How does a protein grip a surface that mixes exposed charges with greasy side chains? That is the problem posed by this site on a Corynebacterium hydrolase: charged groups need partners to replace the water they lose, while nonpolar ones need cover. Our binder is a nanobody, numbered sequentially rather than by an antibody scheme. Nobody has measured binding here; every structure and outcome is computed.

The target: MQILGFGAGPYKTNTYIVEHNSRAFVVDPGMHTMGRIIELSNEHGFAIEAIVLTHGHLDHTREAGDLAKRFDIPAYIHPADEFMLHTGEGGSPQSQLLFDASSMLPIKDIRHLHDGRQLKLIDLEFDVYHCPGHSPGSTVIVAEDFALTGDVLFKGSIGRSDFENSDAQAMDDSLRKLLKVLDDKLTLLPGHGPTTTMRAERKTNGFLLQLGEVI

The starting nanobody: QVQLQESGGGLVQAGGSLRLSCTTSGLRIRRWNMSWFRQAPGEEREFVGAIRAFGGSTDYADSVKGRFTISRDNAKNTFYLQMNSLKTEDTAVYYCAAGWGSSPDIRGAPDYWGQGTQVTVSS

Predicted starting complex, target first:
Amino acid sequence: MQILGFGAGPYKTNTYIVEHNSRAFVVDPGMHTMGRIIELSNEHGFAIEAIVLTHGHLDHTREAGDLAKRFDIPAYIHPADEFMLHTGEGGSPQSQLLFDASSMLPIKDIRHLHDGRQLKLIDLEFDVYHCPGHSPGSTVIVAEDFALTGDVLFKGSIGRSDFENSDAQAMDDSLRKLLKVLDDKLTLLPGHGPTTTMRAERKTNGFLLQLGEVI
Amino acid sequence: QVQLQESGGGLVQAGGSLRLSCTTSGLRIRRWNMSWFRQAPGEEREFVGAIRAFGGSTDYADSVKGRFTISRDNAKNTFYLQMNSLKTEDTAVYYCAAGWGSSPDIRGAPDYWGQGTQVTVSS
């Protein structure tokens, strides 16, 4: 199993490709990603079988429809964020303009991620945690040695919860859940910024540390 | 909806003191870099001072160091600027501002701005 990652688009959003035995899925194919995804598929000789969306914001989803059409593949998202896939609904007017949301291609085969159900892709199983706060349908997807944390947990930060469809209390509850369920050995693959480990973030992330403070 | 609202501005004689308050809603100010800026008529908005998220370090413009003190009350979600030894050149509209707490540039462009409060220092 290998993981390829790169930042793309106006917000430097991380796109990941998870490959196992020449079969792959793509995580968060945002703006300016499709050309590079096709290039990596040809270079490494893997077949792209699915798209996984950690949440519905435009910088993570902008080219999901293009990729789904090109490869005739499903996209997985939590149902609470599915509405955002319809031309960037729920995003700010500035974001919709910046990402050219009105030209987004629809996804014909949308499948749902569910809290507590395993996702089975490329002959691997992943645990799915619904972690609302940054968006209503934010998810964290956990493998044996890594977690795709989207915009829930970053190196030294967390996702913002000050947007229209955000919920700051839900974010705190989601982060407390992650503190209980994520093993320290996990490598964290966030939607923005560098990789980290759960061990490092539990020790040093000011946003997580404040959740444990009394008074 | 995020809102920042300044209060405490007014007219004061040179050498006097004022305390500005910034009441916030929709933010937990502990997680945000909180800053004050000011703008005199016909001039660009200039940095006054800031405090980093999580009770971190403070930073002040050279023109106000030693005279102005920034503080916050996280429980009341309120951010303060204590201005002492005021000078006529401190006359400006003062703006409260908030930037996300993981931003490395505390003097950079904030995400949110208040409406401003007038401070007028008379000789």

Three binder loops meet the target in the starting model. In CDR1, R28 and R31 form salt bridges with target D172, R30 forms one with target E213, and W32 lies against target D162. In CDR2, F54 covers the target helix bearing F207. In CDR3, W100 rests on target I158, R160 and F207, while S102, D111 and Y112 make polar contacts with target S157, R160 and D162, respectively. Each trial changes the parent sequence, meaning the best nanobody so far.

Do R31H and F54Y together reduce how well the binder holds the target?

Prediction: Yes, the modelled hold is reduced, and the parent sequence stays. Before, R31 pairs with target D172 and leans on target F207 and Q210, which F54 also covers. The variant has no reliable pose, and we cannot divide the blame between its changes.

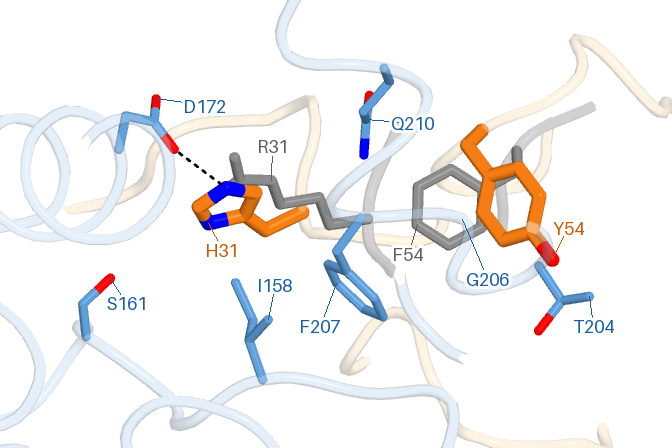
R31H and F54Y, with old side chains in gray, new ones in orange, and target residues including D172, F207 and Q210 in blue. Only one of the repeated predictions is pictured each time, with dashes for its possible hydrogen bonds; only those that persist from model to model count as bonds in the text.

Should we consider R28T a downgrade from the parent sequence?

Prediction: No, a computed upgrade, and it is carried forward. R28 has a salt bridge to target D172, whereas threonine makes no lasting contact. Losing a bridge does not explain a gain, though removing an arginine may ease charge crowding in CDR1.

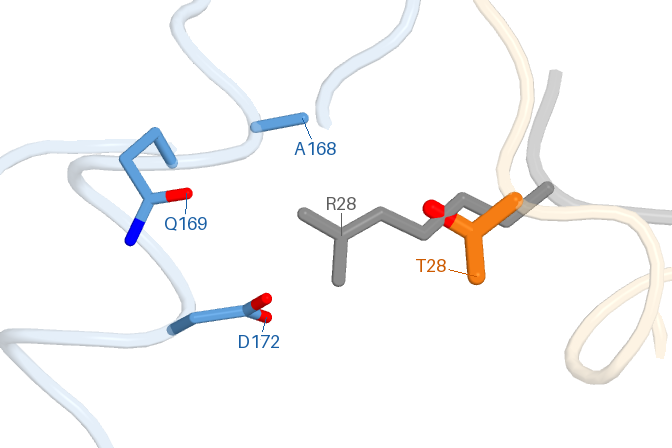
R28T beside target A168, Q169 and D172.

In which direction does W32G shift affinity?

Prediction: Downward; affinity is expected to drop steeply, so W32 stays. Tryptophan lies against target D162, and with glycine the binder cannot be placed with confidence. Removing the side chain probably costs both packing and loop stiffness.

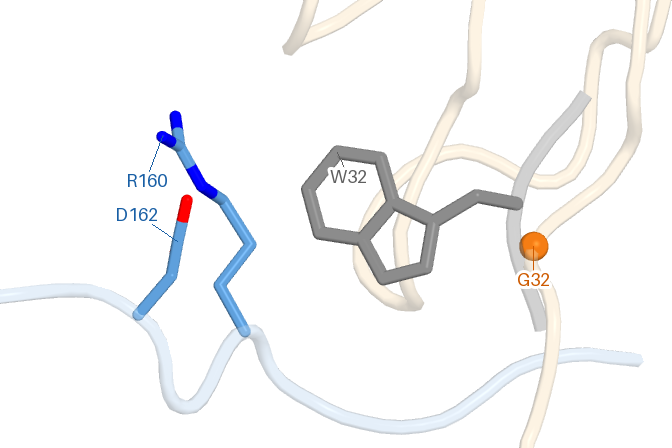
W32G beside target R160 and D162.

What happens to predicted affinity with R31L and W100Y?

Prediction: It falls sharply, and neither change is kept. Leucine cannot reproduce the salt bridge from R31 to target D172, and tyrosine offers less surface than W100 spreads over target I158, R160 and F207. Either could matter, but the changes come together and the new pose is uncertain.

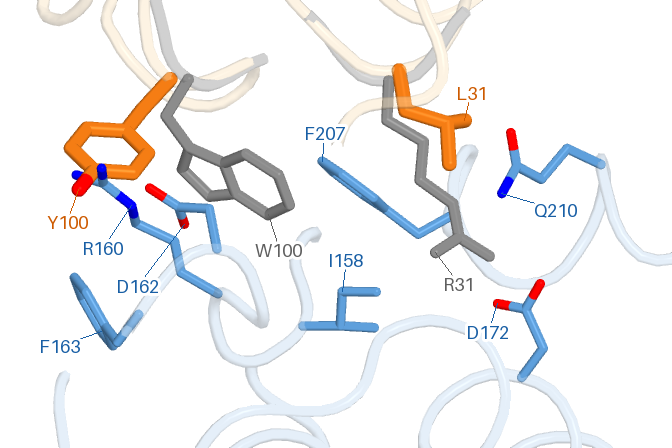
R31L and W100Y, laid onto the earlier design's pose, near target I158, R160, D172 and F207.

Is the Y112F variant expected to keep, gain or lose binding?

Prediction: It is expected to lose a great deal, so Y112 remains. Tyrosine both touches target D162 and hydrogen-bonds to it. The variant yields no trustworthy pose, but phenylalanine lacks only the hydroxyl, which suggests that this bond matters.

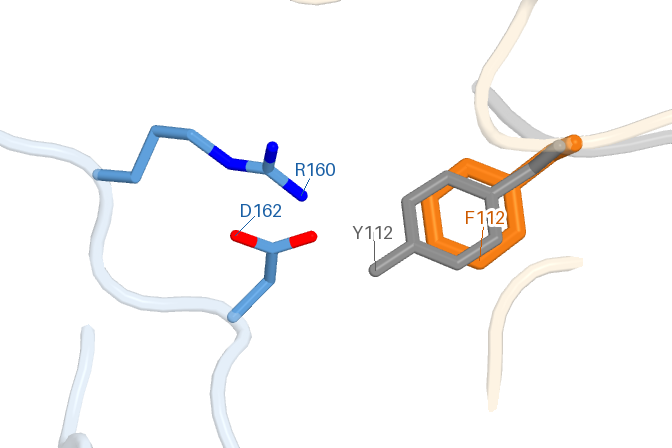
Y112F beside target R160 and D162.

Does W32N loosen the binder's hold?

Prediction: Yes, the modelled hold is far weaker, and the change is dropped. A small amide replaces the broad ring resting on target D162, and no dependable arrangement emerges. As with glycine, the missing ring is a plausible cause.

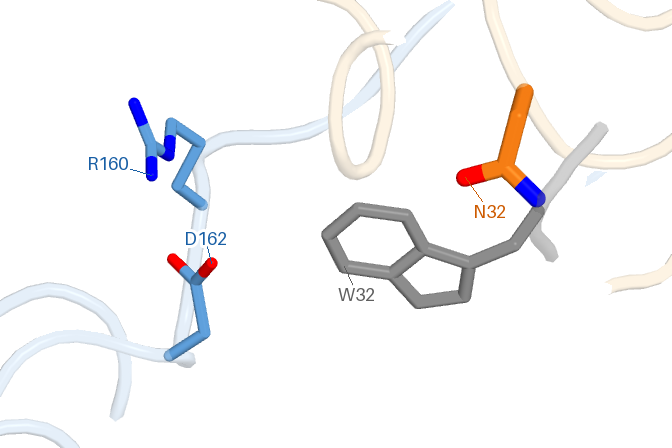
W32N near target R160 and D162.

Does Y112R count as a downgrade from the parent sequence?

Prediction: Yes, a computed downgrade, and tyrosine stays. Arginine might in principle pair with target D162, the acid that Y112 bonds to, but the model settles on no clear pose. Opposite charge alone seems a poor substitute for a ring with a well-placed hydroxyl.

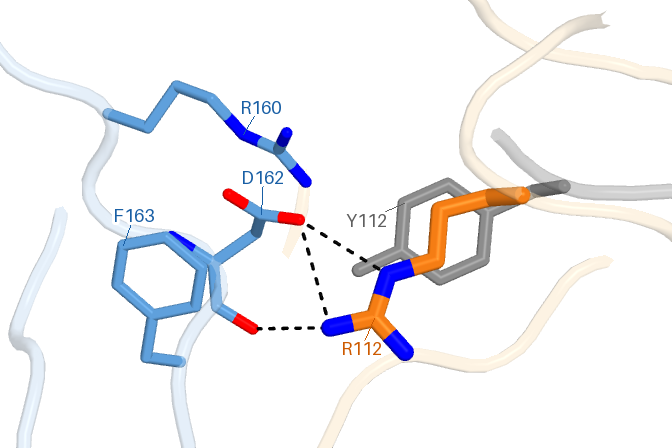
Y112R with target R160, D162 and F163.

Which way do R31N and W32F together move affinity?

Prediction: Upward; predicted affinity rises, and both join the parent sequence. N31 gives up the salt bridge to target D172 but still touches target F207, and F32 keeps the contact with target D162. Binder R30 also gains a backbone hydrogen bond to target Q210. A smaller aromatic ring apparently suffices at 32, though neither change can claim the gain alone.

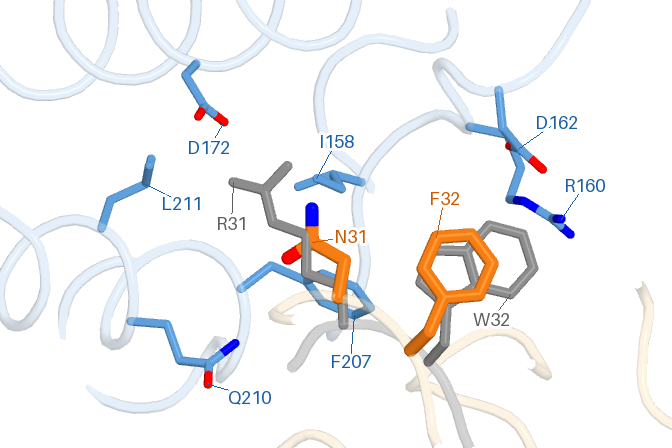
R31N and W32F among target residues including D162, D172, F207 and Q210.

How does predicted affinity respond to G99I?

Prediction: It rises, and I99 is carried forward. Neither residue keeps steady contact with the target, so the contacts offer no explanation. Perhaps replacing flexible glycine with a branched side chain steadies CDR3 next to binder W100.

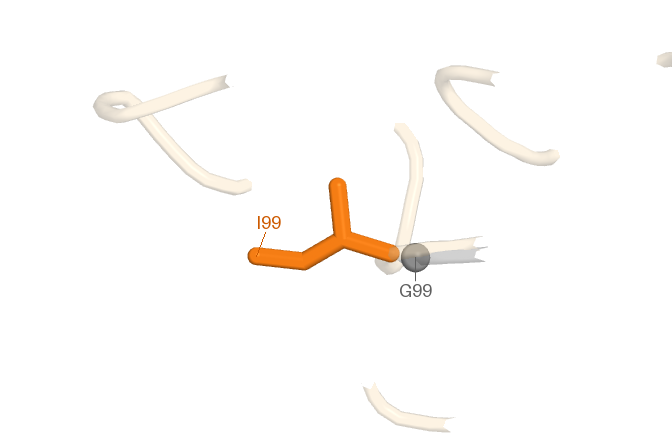
G99I, with no target residue close enough to draw.

Should we expect D111N to keep, gain or lose binding?

Prediction: A large loss is expected, so D111 stays. Aspartate forms a salt bridge with target R160, which the similarly sized but neutral asparagine only grazes. Binder Y112 picks up a hydrogen bond to that arginine, while binder F32 loses its contact with target D162. The negative charge appears to anchor this region.

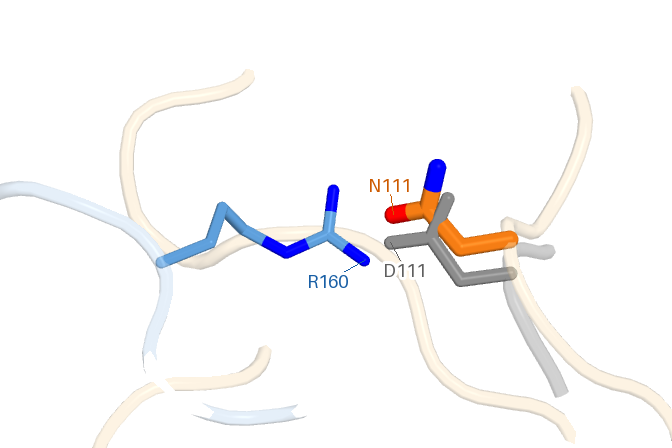
D111N beside target R160.

Does D111Q reduce the binder's grip?

Prediction: Yes, the modelled grip weakens, and the parent sequence stands. The salt bridge to target R160 becomes a hydrogen bond, and binder W100 gains contact with target G159. Glutamine's extra reach may explain why it suffers less than asparagine, but neither amide matches the acid.

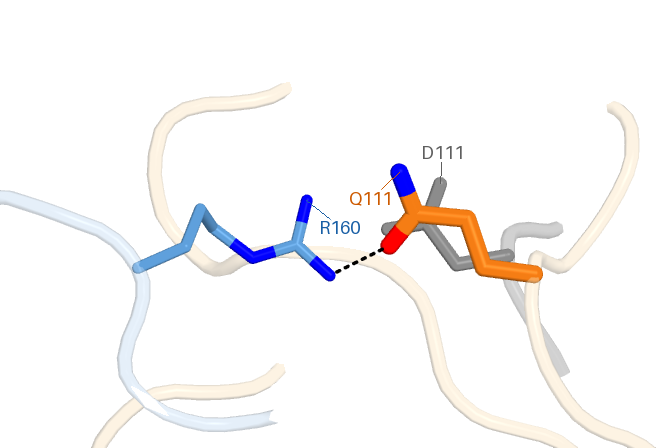
D111Q beside target R160.

Would I29L be a step down from the parent sequence?

Prediction: No, a computed step up, and L29 is kept. Neither isomer makes a persistent target contact, so the cause is not visible at the interface. Moving the branch point may help CDR1 settle against the rest of the nanobody.

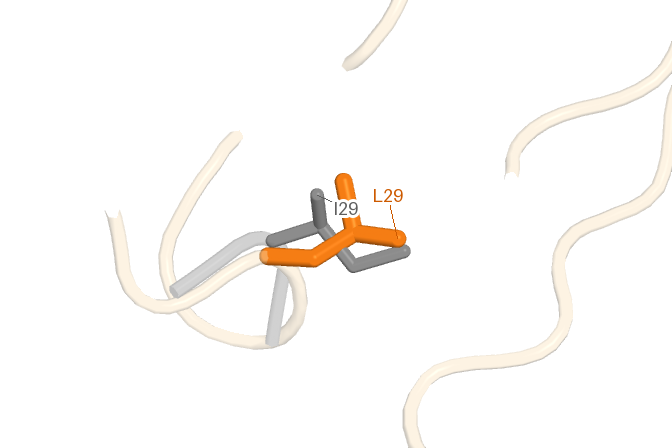
I29L, with no target residue near enough to show.

In which direction does A53N push affinity?

Prediction: Downward; predicted affinity drops, and A53 remains. Alanine just brushes target Q210, whereas N53 makes a backbone hydrogen bond with it. Meanwhile binder W100 gains contact with target G159 but loses its hydrogen bond to target S157. A new bond in one loop may be paid for in another.

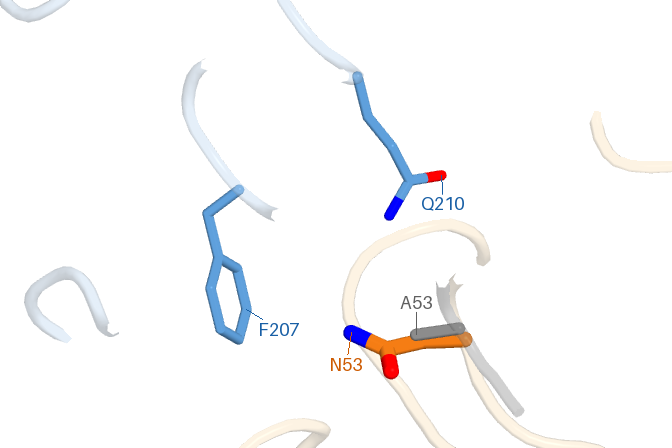
A53N near target F207 and Q210.

What does N31I do to predicted affinity?

Prediction: It falls a long way, so N31 stays. Both side chains rest against target F207, and binder R30 and A53 even gain hydrogen bonds to target Q210. These contacts do not account for the loss, but they show that a greasier neighbour for an aromatic ring need not help.

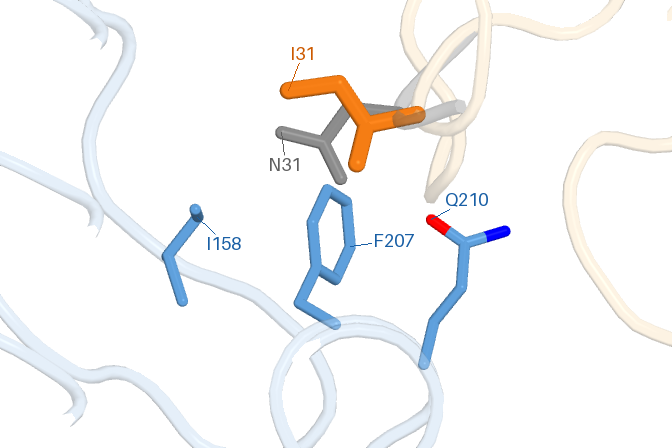
N31I with target I158, F207 and Q210.

Is binding likely to be kept, gained or lost with Y112N?

Prediction: Much of the modelled binding is lost, and the change is discarded. Asparagine scarcely reaches target D162, where tyrosine supplies both packing and a hydrogen bond. Binder V2 now touches that aspartate, apparently without making up for the shorter side chain.

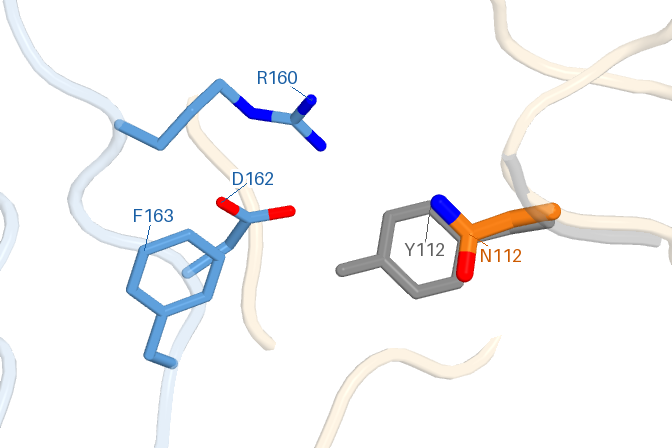
Y112N near target R160, D162 and F163.

Does S102Q weaken the hold on the target?

Prediction: Yes, the computed hold is reduced, and serine stays. Glutamine retains the hydrogen bond to target S157 and the contact with target F207, and adds packing against that same S157. The contacts leave the loss unexplained; a longer side chain may cost more to hold still.

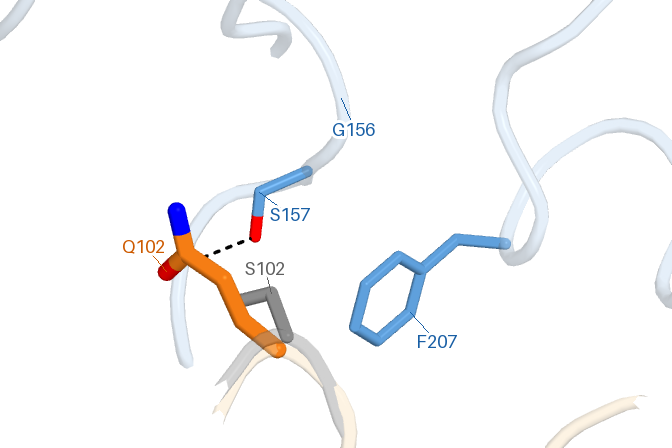
S102Q beside target G156, S157 and F207.

Is Y112F, made in the current parent sequence, a downgrade?

Prediction: Yes, a computed downgrade, though milder than in its earlier trial, and Y112 stays. Here the ring still lies against target D162, but the hydrogen bond is gone. That points more directly to the value of the hydroxyl.

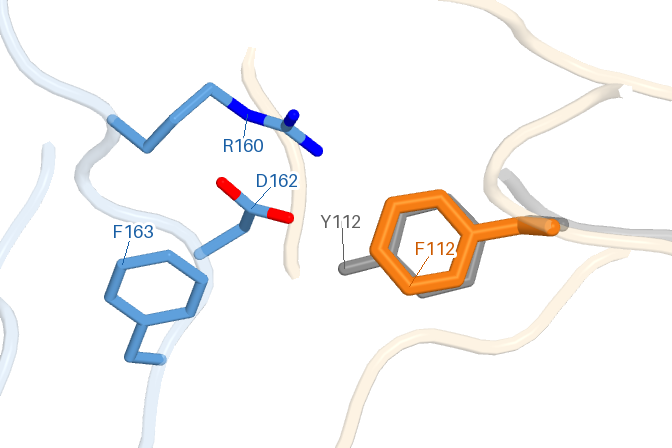
Y112F with target R160, D162 and F163.

The best design overall carries R28T, I29L, R31N, W32F and G99I. It is predicted to be far better than the starting nanobody, and its interface is modelled with confidence.

Its sequence: QVQLQESGGGLVQAGGSLRLSCTTSGLTLRNFNMSWFRQAPGEEREFVGAIRAFGGSTDYADSVKGRFTISRDNAKNTFYLQMNSLKTEDTAVYYCAAIWGSSPDIRGAPDYWGQGTQVTVSS

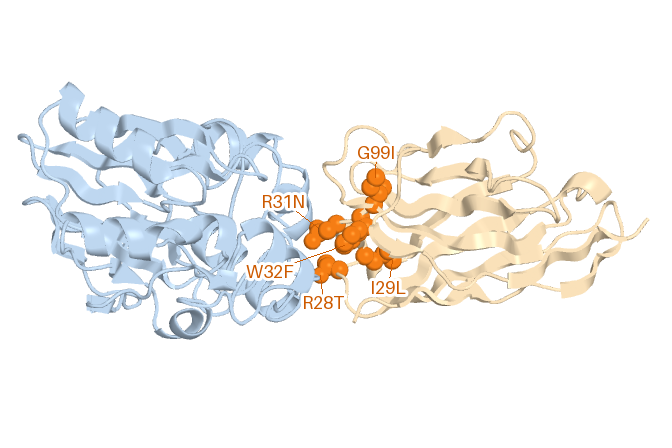
The whole final complex, with the target in pale blue, the binder in pale orange, and side chains that differ from the start as orange spheres.

So what does this target want from a binder? At its charged loop, the predictions favor aspartate at binder position 111 to pair with target R160, and tyrosine at 112 to offer target D162 both a ring and a hydroxyl. They also favor an aromatic residue at binder position 32 against that same aspartate.

Around target F207, the favored design places the aromatic F54 and W100 alongside the small, polar N31 and S102, with W100 and S102 also bonding to target S157. Binder R30 ends up paired with target D172 and in contact with target Q210. The case for binder R30, F54 and W100 rests mainly on contacts, since none is changed alone. Away from steady contact, the predictions favor threonine at binder position 28, leucine at 29 and isoleucine at 99, possibly through loop shape or charge balance.

They argue against neutral amides at binder position 111, phenylalanine, arginine or asparagine at 112, glycine or asparagine at 32, isoleucine at 31, and the larger amides tried at 53 and 102. Several of those changes add contacts and still lower predicted affinity, so judge a new contact by how the whole design fares.